Client: The target is a YjbH domain-containing protein from Prevotellaceae.

Target sequence: MKSFTLICCILALSLVNKVEIHAQRLLGTTGLMNIPTADMKPAGTFDGGITFMQKGVTNDVYNFDTGIYYINITPFNFLEFTFRETLLKTQHSVKKTMGYYQQDRSTTFRLRPLAEQPNRWWPSFVIGINDIYSAYGDSFYTGIYGSLTKHIPIGKQGSLAVTTGYFHPFNSGKMYDGFYGGIEYSPFQSQWLNIMADYDSKGFNFGMACRFWKSLNVFCYTQECKGIAAGVSYQHTIKF

Starting minibinder: MKLSKRMFFYVVFFSLVEAQFGPEGLYRLYRFMLDVLGPRFLSPEEREELREVYEEFFAPRFREWLRRR

Predicted structure:
Amino acid sequence: MKSFTLICCILALSLVNKVEIHAQRLLGTTGLMNIPTADMKPAGTFDGGITFMQKGVTNDVYNFDTGIYYINITPFNFLEFTFRETLLKTQHSVKKTMGYYQQDRSTTFRLRPLAEQPNRWWPSFVIGINDIYSAYGDSFYTGIYGSLTKHIPIGKQGSLAVTTGYFHPFNSGKMYDGFYGGIEYSPFQSQWLNIMADYDSKGFNFGMACRFWKSLNVFCYTQECKGIAAGVSYQHTIKF
Amino acid sequence: MKLSKRMFFYVVFFSLVEAQFGPEGLYRLYRFMLDVLGPRFLSPEEREELREVYEEFFAPRFREWLRRR
Repeated sequence: MKSFTLICCILALSLVNKVEIHAQRLLGTTGLMNIPTADMKPAGTFDGGITFMQKGVTNDVYNFDTGIYYINITPFNFLEFTFRETLLKTQHSVKKTMGYYQQDRSTTFRLRPLAEQPNRWWPSFVIGINDIYSAYGDSFYTGIYGSLTKHIPIGKQGSLAVTTGYFHPFNSGKMYDGFYGGIEYSPFQSQWLNIMADYDSKGFNFGMACRFWKSLNVFCYTQECKGIAAGVSYQHTIKF
Repeated sequence: MKLSKRMFFYVVFFSLVEAQFGPEGLYRLYRFMLDVLGPRFLSPEEREELREVYEEFFAPRFREWLRRR
């Protein structure tokens, strides 16, 4: 009796955990390292974090050491907002010292009109607008995209998530442009470890993330071994 | 007025939106959420709590902003 009840609880938690646990994109939205997935955090989630990208990791056109901090909010299970500050390491025009002097505040919006369900064939679908607002006016990352994501159970505890999508840039910089895709392998039911690979329309990224206490994420990745990007974030969900 | 956990979350969310987009921007988002997304994606309870939060804490700020224009 106790073993059956525990197993049922574990199975129920596994299904919920598969829906709720996702990697954090370097830009602060839900996604893999450099691509947005169609995952959505539970309603009532706050997520805040900082990321850093070495210049070898960023787009060749805008190749700067880049710092980011953000607040990500999921007011409903179909709607996500990210408020982000992007800081580029440049030379001060007057003092001639190097520092993070070029800054942009931006906001990204994501809507999930179709959610993946157990026992149904369809994937999750997300439409997003990177940097729908940008204080600078011509963000490197601005554009519109659609993503499809499907989760596949692997063995007794693991999960594989597959994402594909298309990004249309609004700016001349075209940090992202065209088809993208990626995979996320989570070998454990708790999803404390995530191993990721993606193609972000410009290059291949490989990385991993570790999650502690279901709230603290630490992650790092490399783009084609040209440099390192890393970040840390803290997530908290208010249950309604 | 007694705030539920969800209503408190909406206060924080609306505050961030207002800080970024101003009172007019928040009003436009609030109306989009109620009028366009609400009928399809929100329960009656969620819509009512969203409305209560906006009207109690943010509508006066929007009316003041309009008056000062």

Consultant: Every structure and binding outcome here comes from computation, not from experiment.

Client: What happens with F13→Y/L16→K/F21→R/L29→Q in the binder?

Consultant: Predicted affinity decreases sharply. The original residues, on helices 1 and 2, cover a largely nonpolar surface formed by target I73, P75, F81, F83, T107 and Y133. Charged and polar replacements probably suit it poorly, but the variant has no reliable pose, and no single mutation can be blamed. The starting design remains the incumbent.

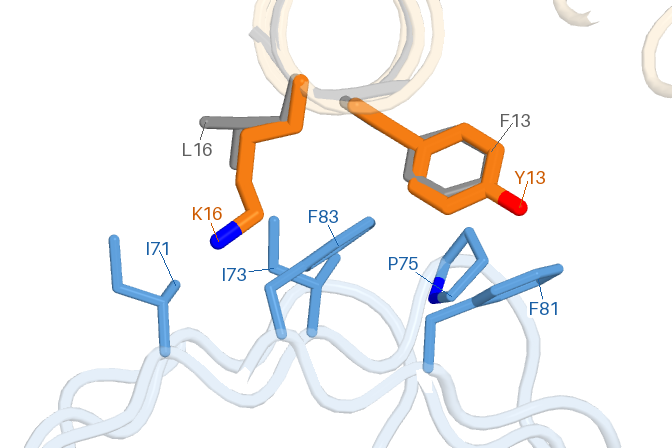
F13→Y/L16→K overlaid on the earlier pose near target I73, P75, F81 and F83, with old side chains gray, new ones orange and target residues blue. In every panel, a dashed line is a polar contact in that particular model; some don't hold up in repeat predictions, and the text doesn't count them.

Client: What about K5→I, on helix 1?

Consultant: This variant is predicted to bind far more weakly. Binder K5 rests against target I238, so isoleucine might seem a natural partner. Yet the binder can no longer be placed with confidence, leaving no new contacts to explain the loss.

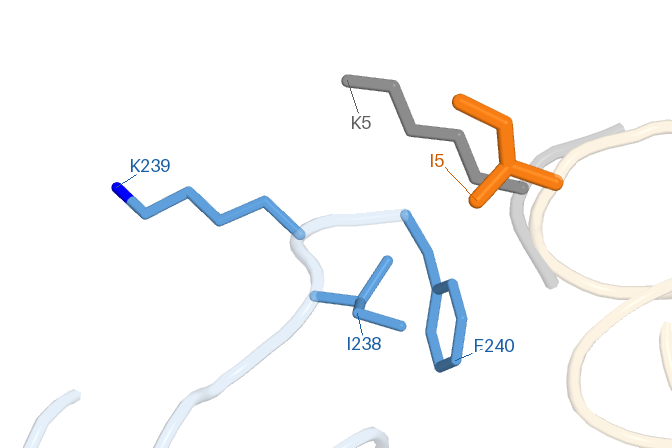
K5→I beside target I238, K239 and F240.

Client: And K5→Y at the same position?

Consultant: Computed binding goes down steeply, again without a dependable pose. An aromatic ring does not replace lysine beside target I238 either, which suggests that the charge or flexibility of lysine matters.

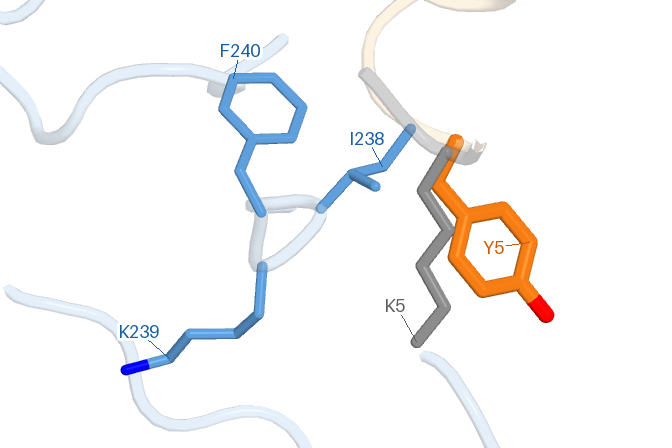
K5→Y with target I238, K239 and F240.

Client: How does L42→H fare, in the loop after helix 2?

Consultant: Predicted binding is greatly reduced. Binder L42 lies against target F76 and F78. The more polar histidine may be a poor companion for those rings, although its placement is too uncertain to tell.

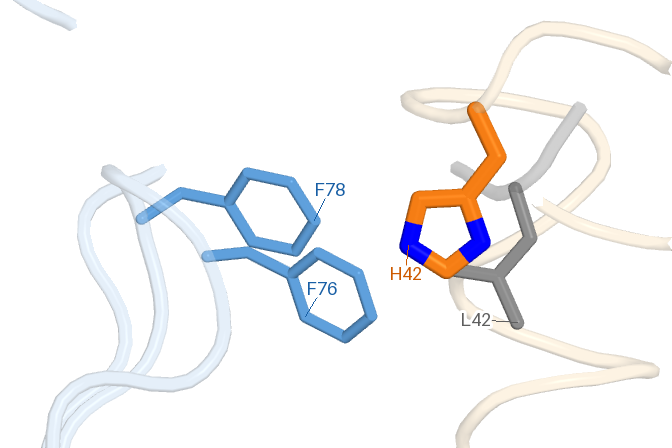
L42→H near target F76 and F78.

Client: What does L16→W do on helix 1?

Consultant: Predicted affinity decreases by a wide margin. The leucine touches I73 and F83 on the target's strands, while the variant has no trustworthy pose. Tryptophan is also hydrophobic, so its bulk is a plausible cause.

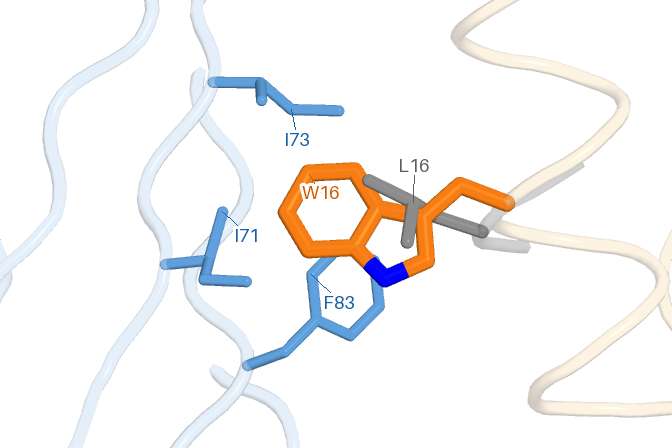
L16→W alongside target I71, I73 and F83.

Client: How about F9→S/F13→K/L37→Y/L50→I?

Consultant: The combination is predicted to bind much more weakly, and no convincing complex emerges. Binder F9 normally spreads over a patch including target F46, I73, P75 and F240, with binder F13 alongside. Binder L37 meets target F78 and L111, and binder L50 meets target F76. Trading two rings for a small polar group and a charge is probably costly, but the mutations cannot be separated here.

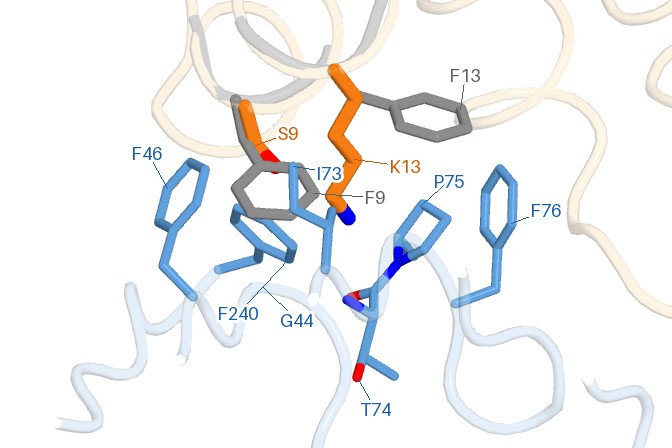
F9→S/F13→K overlaid on the earlier pose near target F46, I73, P75 and F240.

Client: And K5→F/V12→I/L29→F/L42→H?

Consultant: Computed binding goes down heavily, and the pose is again uncertain. The variant removes the binder's K5 and includes L42→H, both kinds of change already unfavorable alone. It therefore says little about binder positions 12 and 29, which originally touch target F46 and F81, respectively.

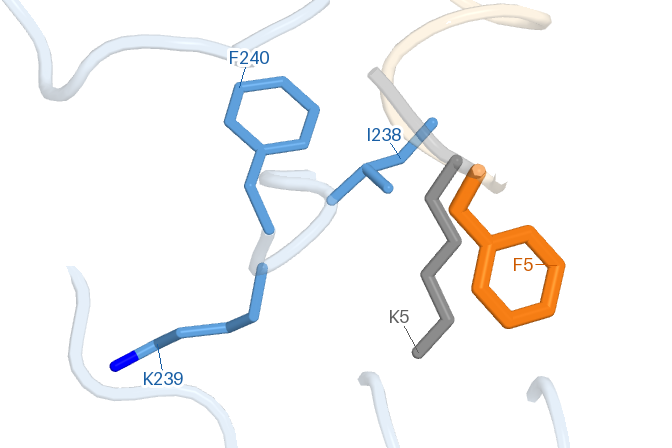
K5→F next to target I238, K239 and F240.

Client: What comes of reversing a charge on helix 1 with R6→E?

Consultant: Predicted binding is reduced. Glutamate touches target F240 just as arginine does. Binder F9 even gains contact with target I238, and binder Y10 hydrogen-bonds to the backbone of target P75. The contacts do not explain the decline, and the starting design is still the incumbent.

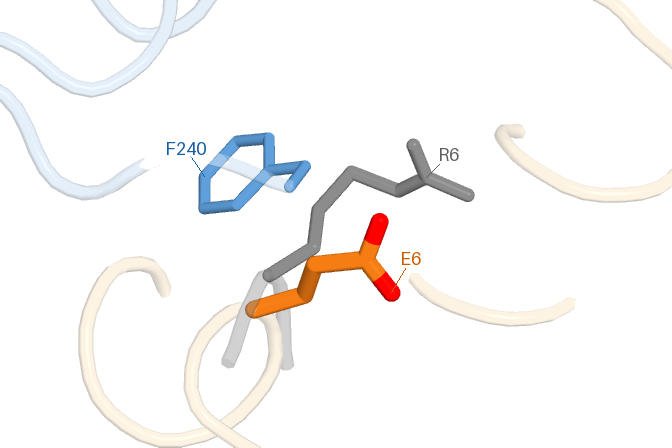
R6→E against target F240.

Client: What about F41→Y, on helix 2?

Consultant: Predicted affinity increases, and this variant becomes the incumbent. Both rings lie against target F78 and P113. Tyrosine preserves that packing and adds a hydroxyl, which may suit a spot beside target loops, though no new contact appears in this model to account for the gain.

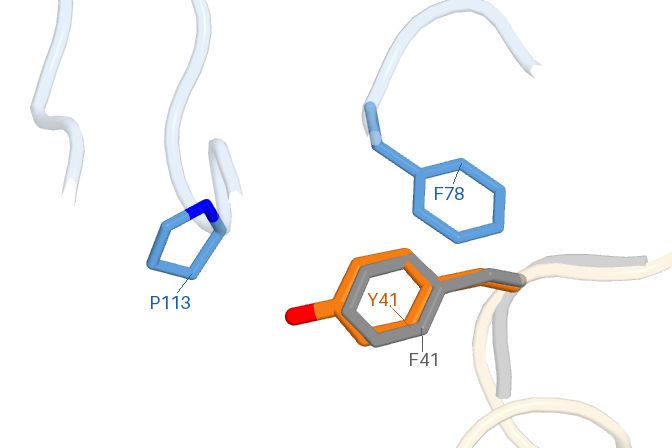
F41→Y with target F78 and P113.

Client: With Y41 carried forward, what does L50→I do on helix 3?

Consultant: It is predicted to bind more weakly than the incumbent. Isoleucine still reaches target F76, but binder Y41 loses target P113, while binder Q20 gains a hydrogen bond to target T107. Branching nearer the backbone may disturb the helix or shift how the binder sits.

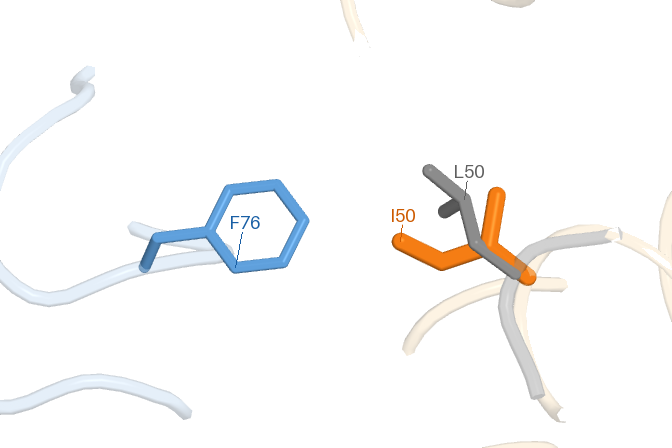
L50→I beside target F76.

Client: How does Q20→R on helix 1 compare?

Consultant: Predicted affinity decreases greatly. In the incumbent, Q20 touches target F83, R105 and Y133 and hydrogen-bonds to that R105. Arginine instead bonds to target T107 and the backbone of target S106, but brings its positive charge close to R105. Repulsion plausibly outweighs the new bonds.

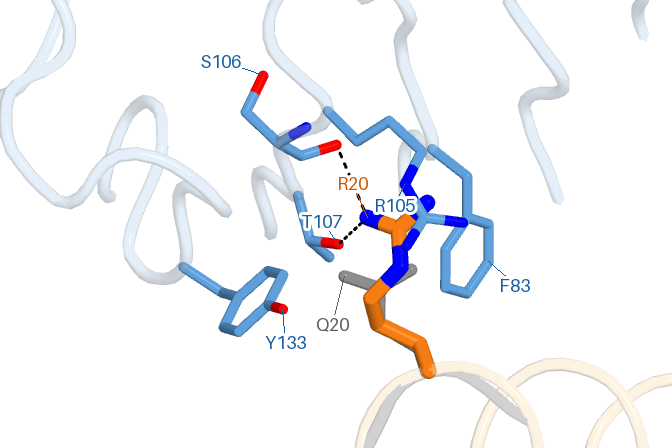
Q20→R, with the old binder overlaid on the new pose, near target F83, R105, S106, T107 and Y133.

Client: What about K5→H/F9→Y/L16→F/F21→H, all on helix 1?

Consultant: Computed binding goes down, despite added hydrogen bonds. Binder H5 bonds to the target backbone at K239, Y9 to the target backbone at T45 and T74, and H21 to target T107. Binder F16 adds target I71 and I73, while binder Y41 loses target P113. Polar groups must shed water to form such bonds, which may cancel the benefit, but no mutation is isolated.

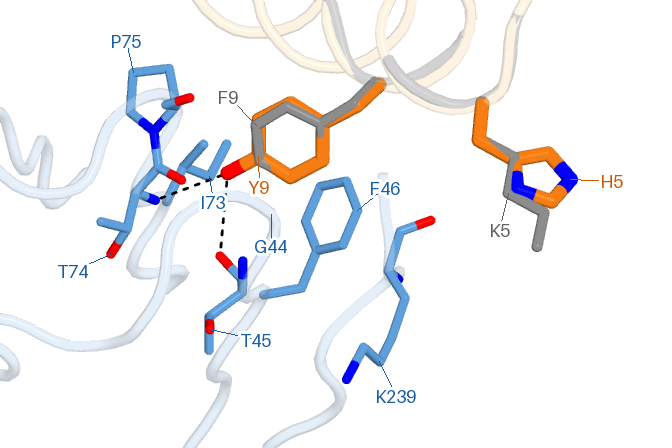
F9→Y/K5→H among target T45, F46, T74, P75 and K239.

Client: And Q20→L?

Consultant: Predicted binding is strongly reduced. Leucine keeps target F83 and, along with binder L16, gains target F81, but it gives up target Y133 and the hydrogen bond to target R105. Together with the arginine result, this suggests that the position prefers a polar, uncharged side chain.

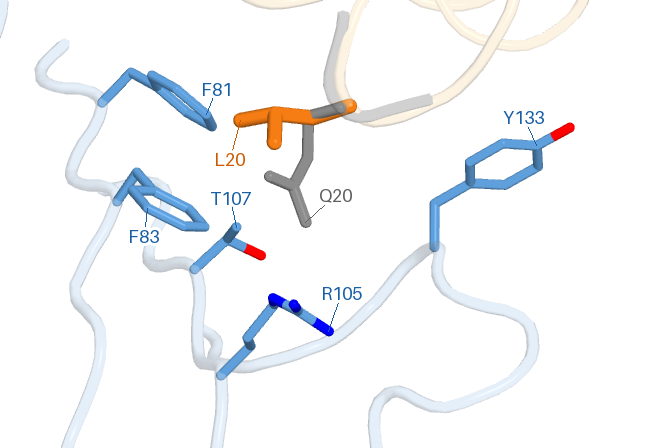
Q20→L near target F81, F83, R105 and Y133.

Client: What does L42→M do in the loop?

Consultant: This variant is predicted to bind more tightly, so M42 joins Y41 in the incumbent. Methionine retains target F76 and F78, while binder M33 picks up target L79 and binder E46 picks up target F76. Unlike histidine, a flexible nonpolar chain may adapt to the two rings and let its neighbors settle closer.

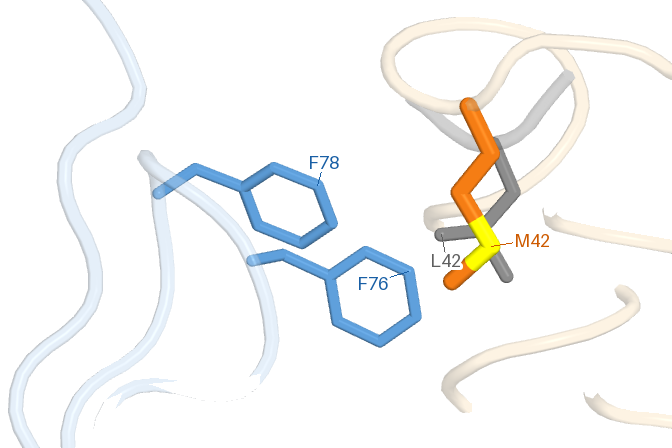
L42→M against target F76 and F78.

Client: How does F9→M fare on helix 1?

Consultant: Predicted binding is essentially unchanged. Methionine keeps target G44, F46, I73, P75 and F240 but loses T45 and T74, and binder K5 gains target F240. A ring seems dispensable if a sizable hydrophobic chain covers the patch. The incumbent keeps F9.

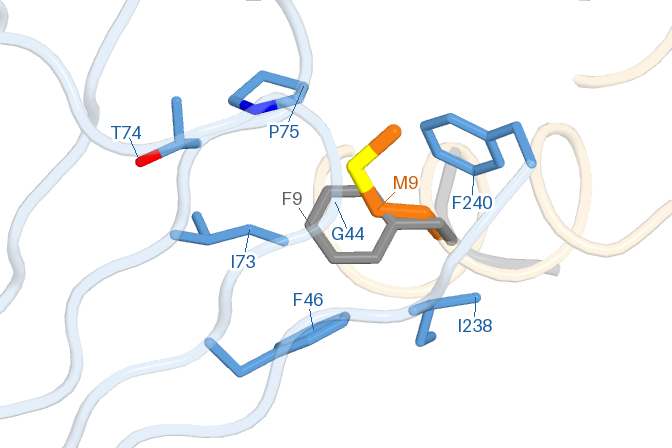
F9→M among target G44, F46, I73, P75 and F240.

Client: And its neighbor, Y10→F?

Consultant: Computed binding stays about level. Either ring rests on target F76, so the hydroxyl appears to contribute little. The incumbent stays as it is.

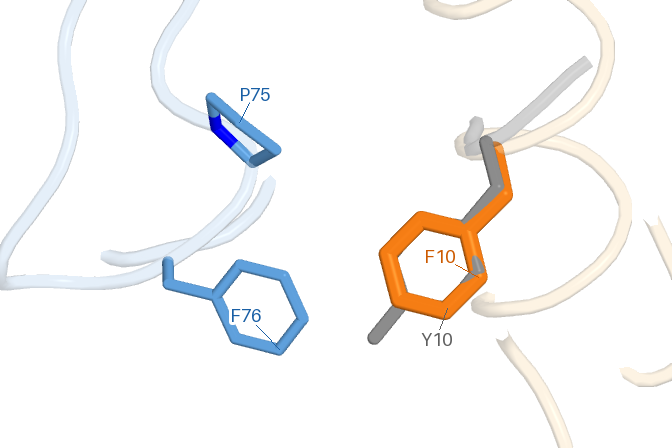
Y10→F beside target P75 and F76.

Client: What happens with F9→M/Y10→F/L34→M/E49→Q?

Consultant: Predicted affinity increases, and all four mutations enter the incumbent. Binder M9 covers the same patch as it does alone, and F10 touches target P75 as well as F76. Binder K5, F8 and V12 gain target F240, I238 and I73, respectively. Binder positions 34 and 49, on helices 2 and 3, make no lasting target contact before or after. Since the first two mutations are neutral separately, the gain could come from their pairing, from indirect effects of the other two, or both.

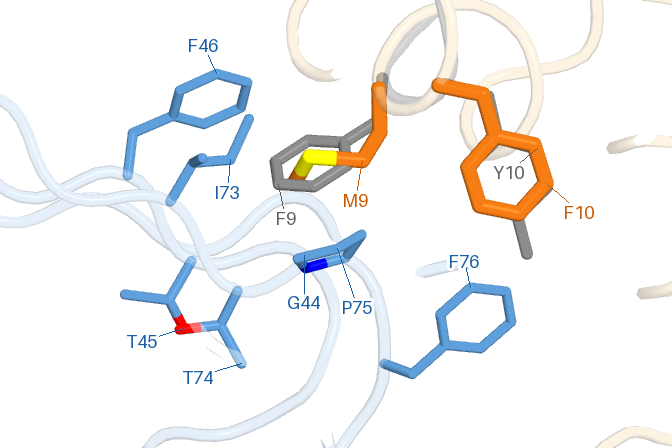
F9→M/Y10→F with target F46, I73, P75 and F76.

Client: Which design is best overall?

Consultant: The one carrying F9→M/Y10→F/L34→M/F41→Y/L42→M/E49→Q. It is predicted to bind far more tightly than the starting design, and its interface is modelled with confidence.

Final sequence: MKLSKRMFMFVVFFSLVEAQFGPEGLYRLYRFMMDVLGPRYMSPEEREQLREVYEEFFAPRFREWLRRR

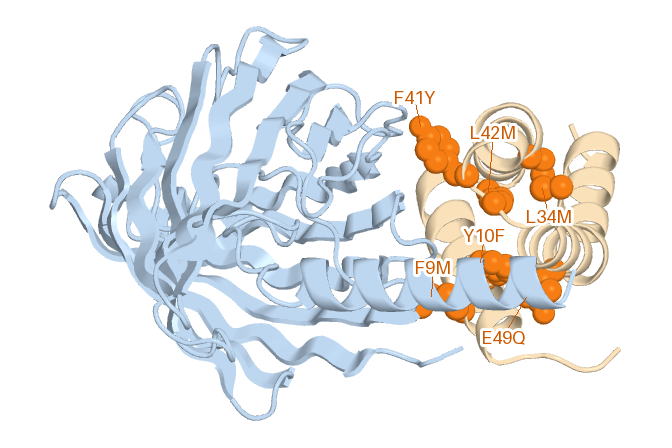
The whole final complex, with the target pale blue, the binder pale orange and side chains that differ from the start as orange spheres.

Client: So what does this target want from a binder?

Consultant: The predictions favor broad hydrophobic coverage of its strands and adjoining loops. On binder helix 1, M9, F10, V12, F13, L16, V17 and F21 cover a surface that includes target F46, I73, P75, F76, F81, F109 and Y133. Position 9 accepts methionine or phenylalanine, and position 10 phenylalanine or tyrosine.

A second binder group, M33, L37, Y41, M42, E46 and L50, gathers around target F76 and F78. Here the predictions prefer methionine at 42, leucine over isoleucine at 50, and tyrosine at 41, which in the final model also hydrogen-bonds to the backbone of target P113.

They also favor keeping the binder's K5 and R6 near target I238 and F240, and glutamine at 20, although its bond to target R105 is absent from the final model. They argue against hydrophobic replacements at binder position 5, glutamate at 6, tryptophan at 16, arginine or leucine at 20, histidine at 42, and making several hydrophobic positions on helix 1 polar or charged at once, even when that adds hydrogen bonds.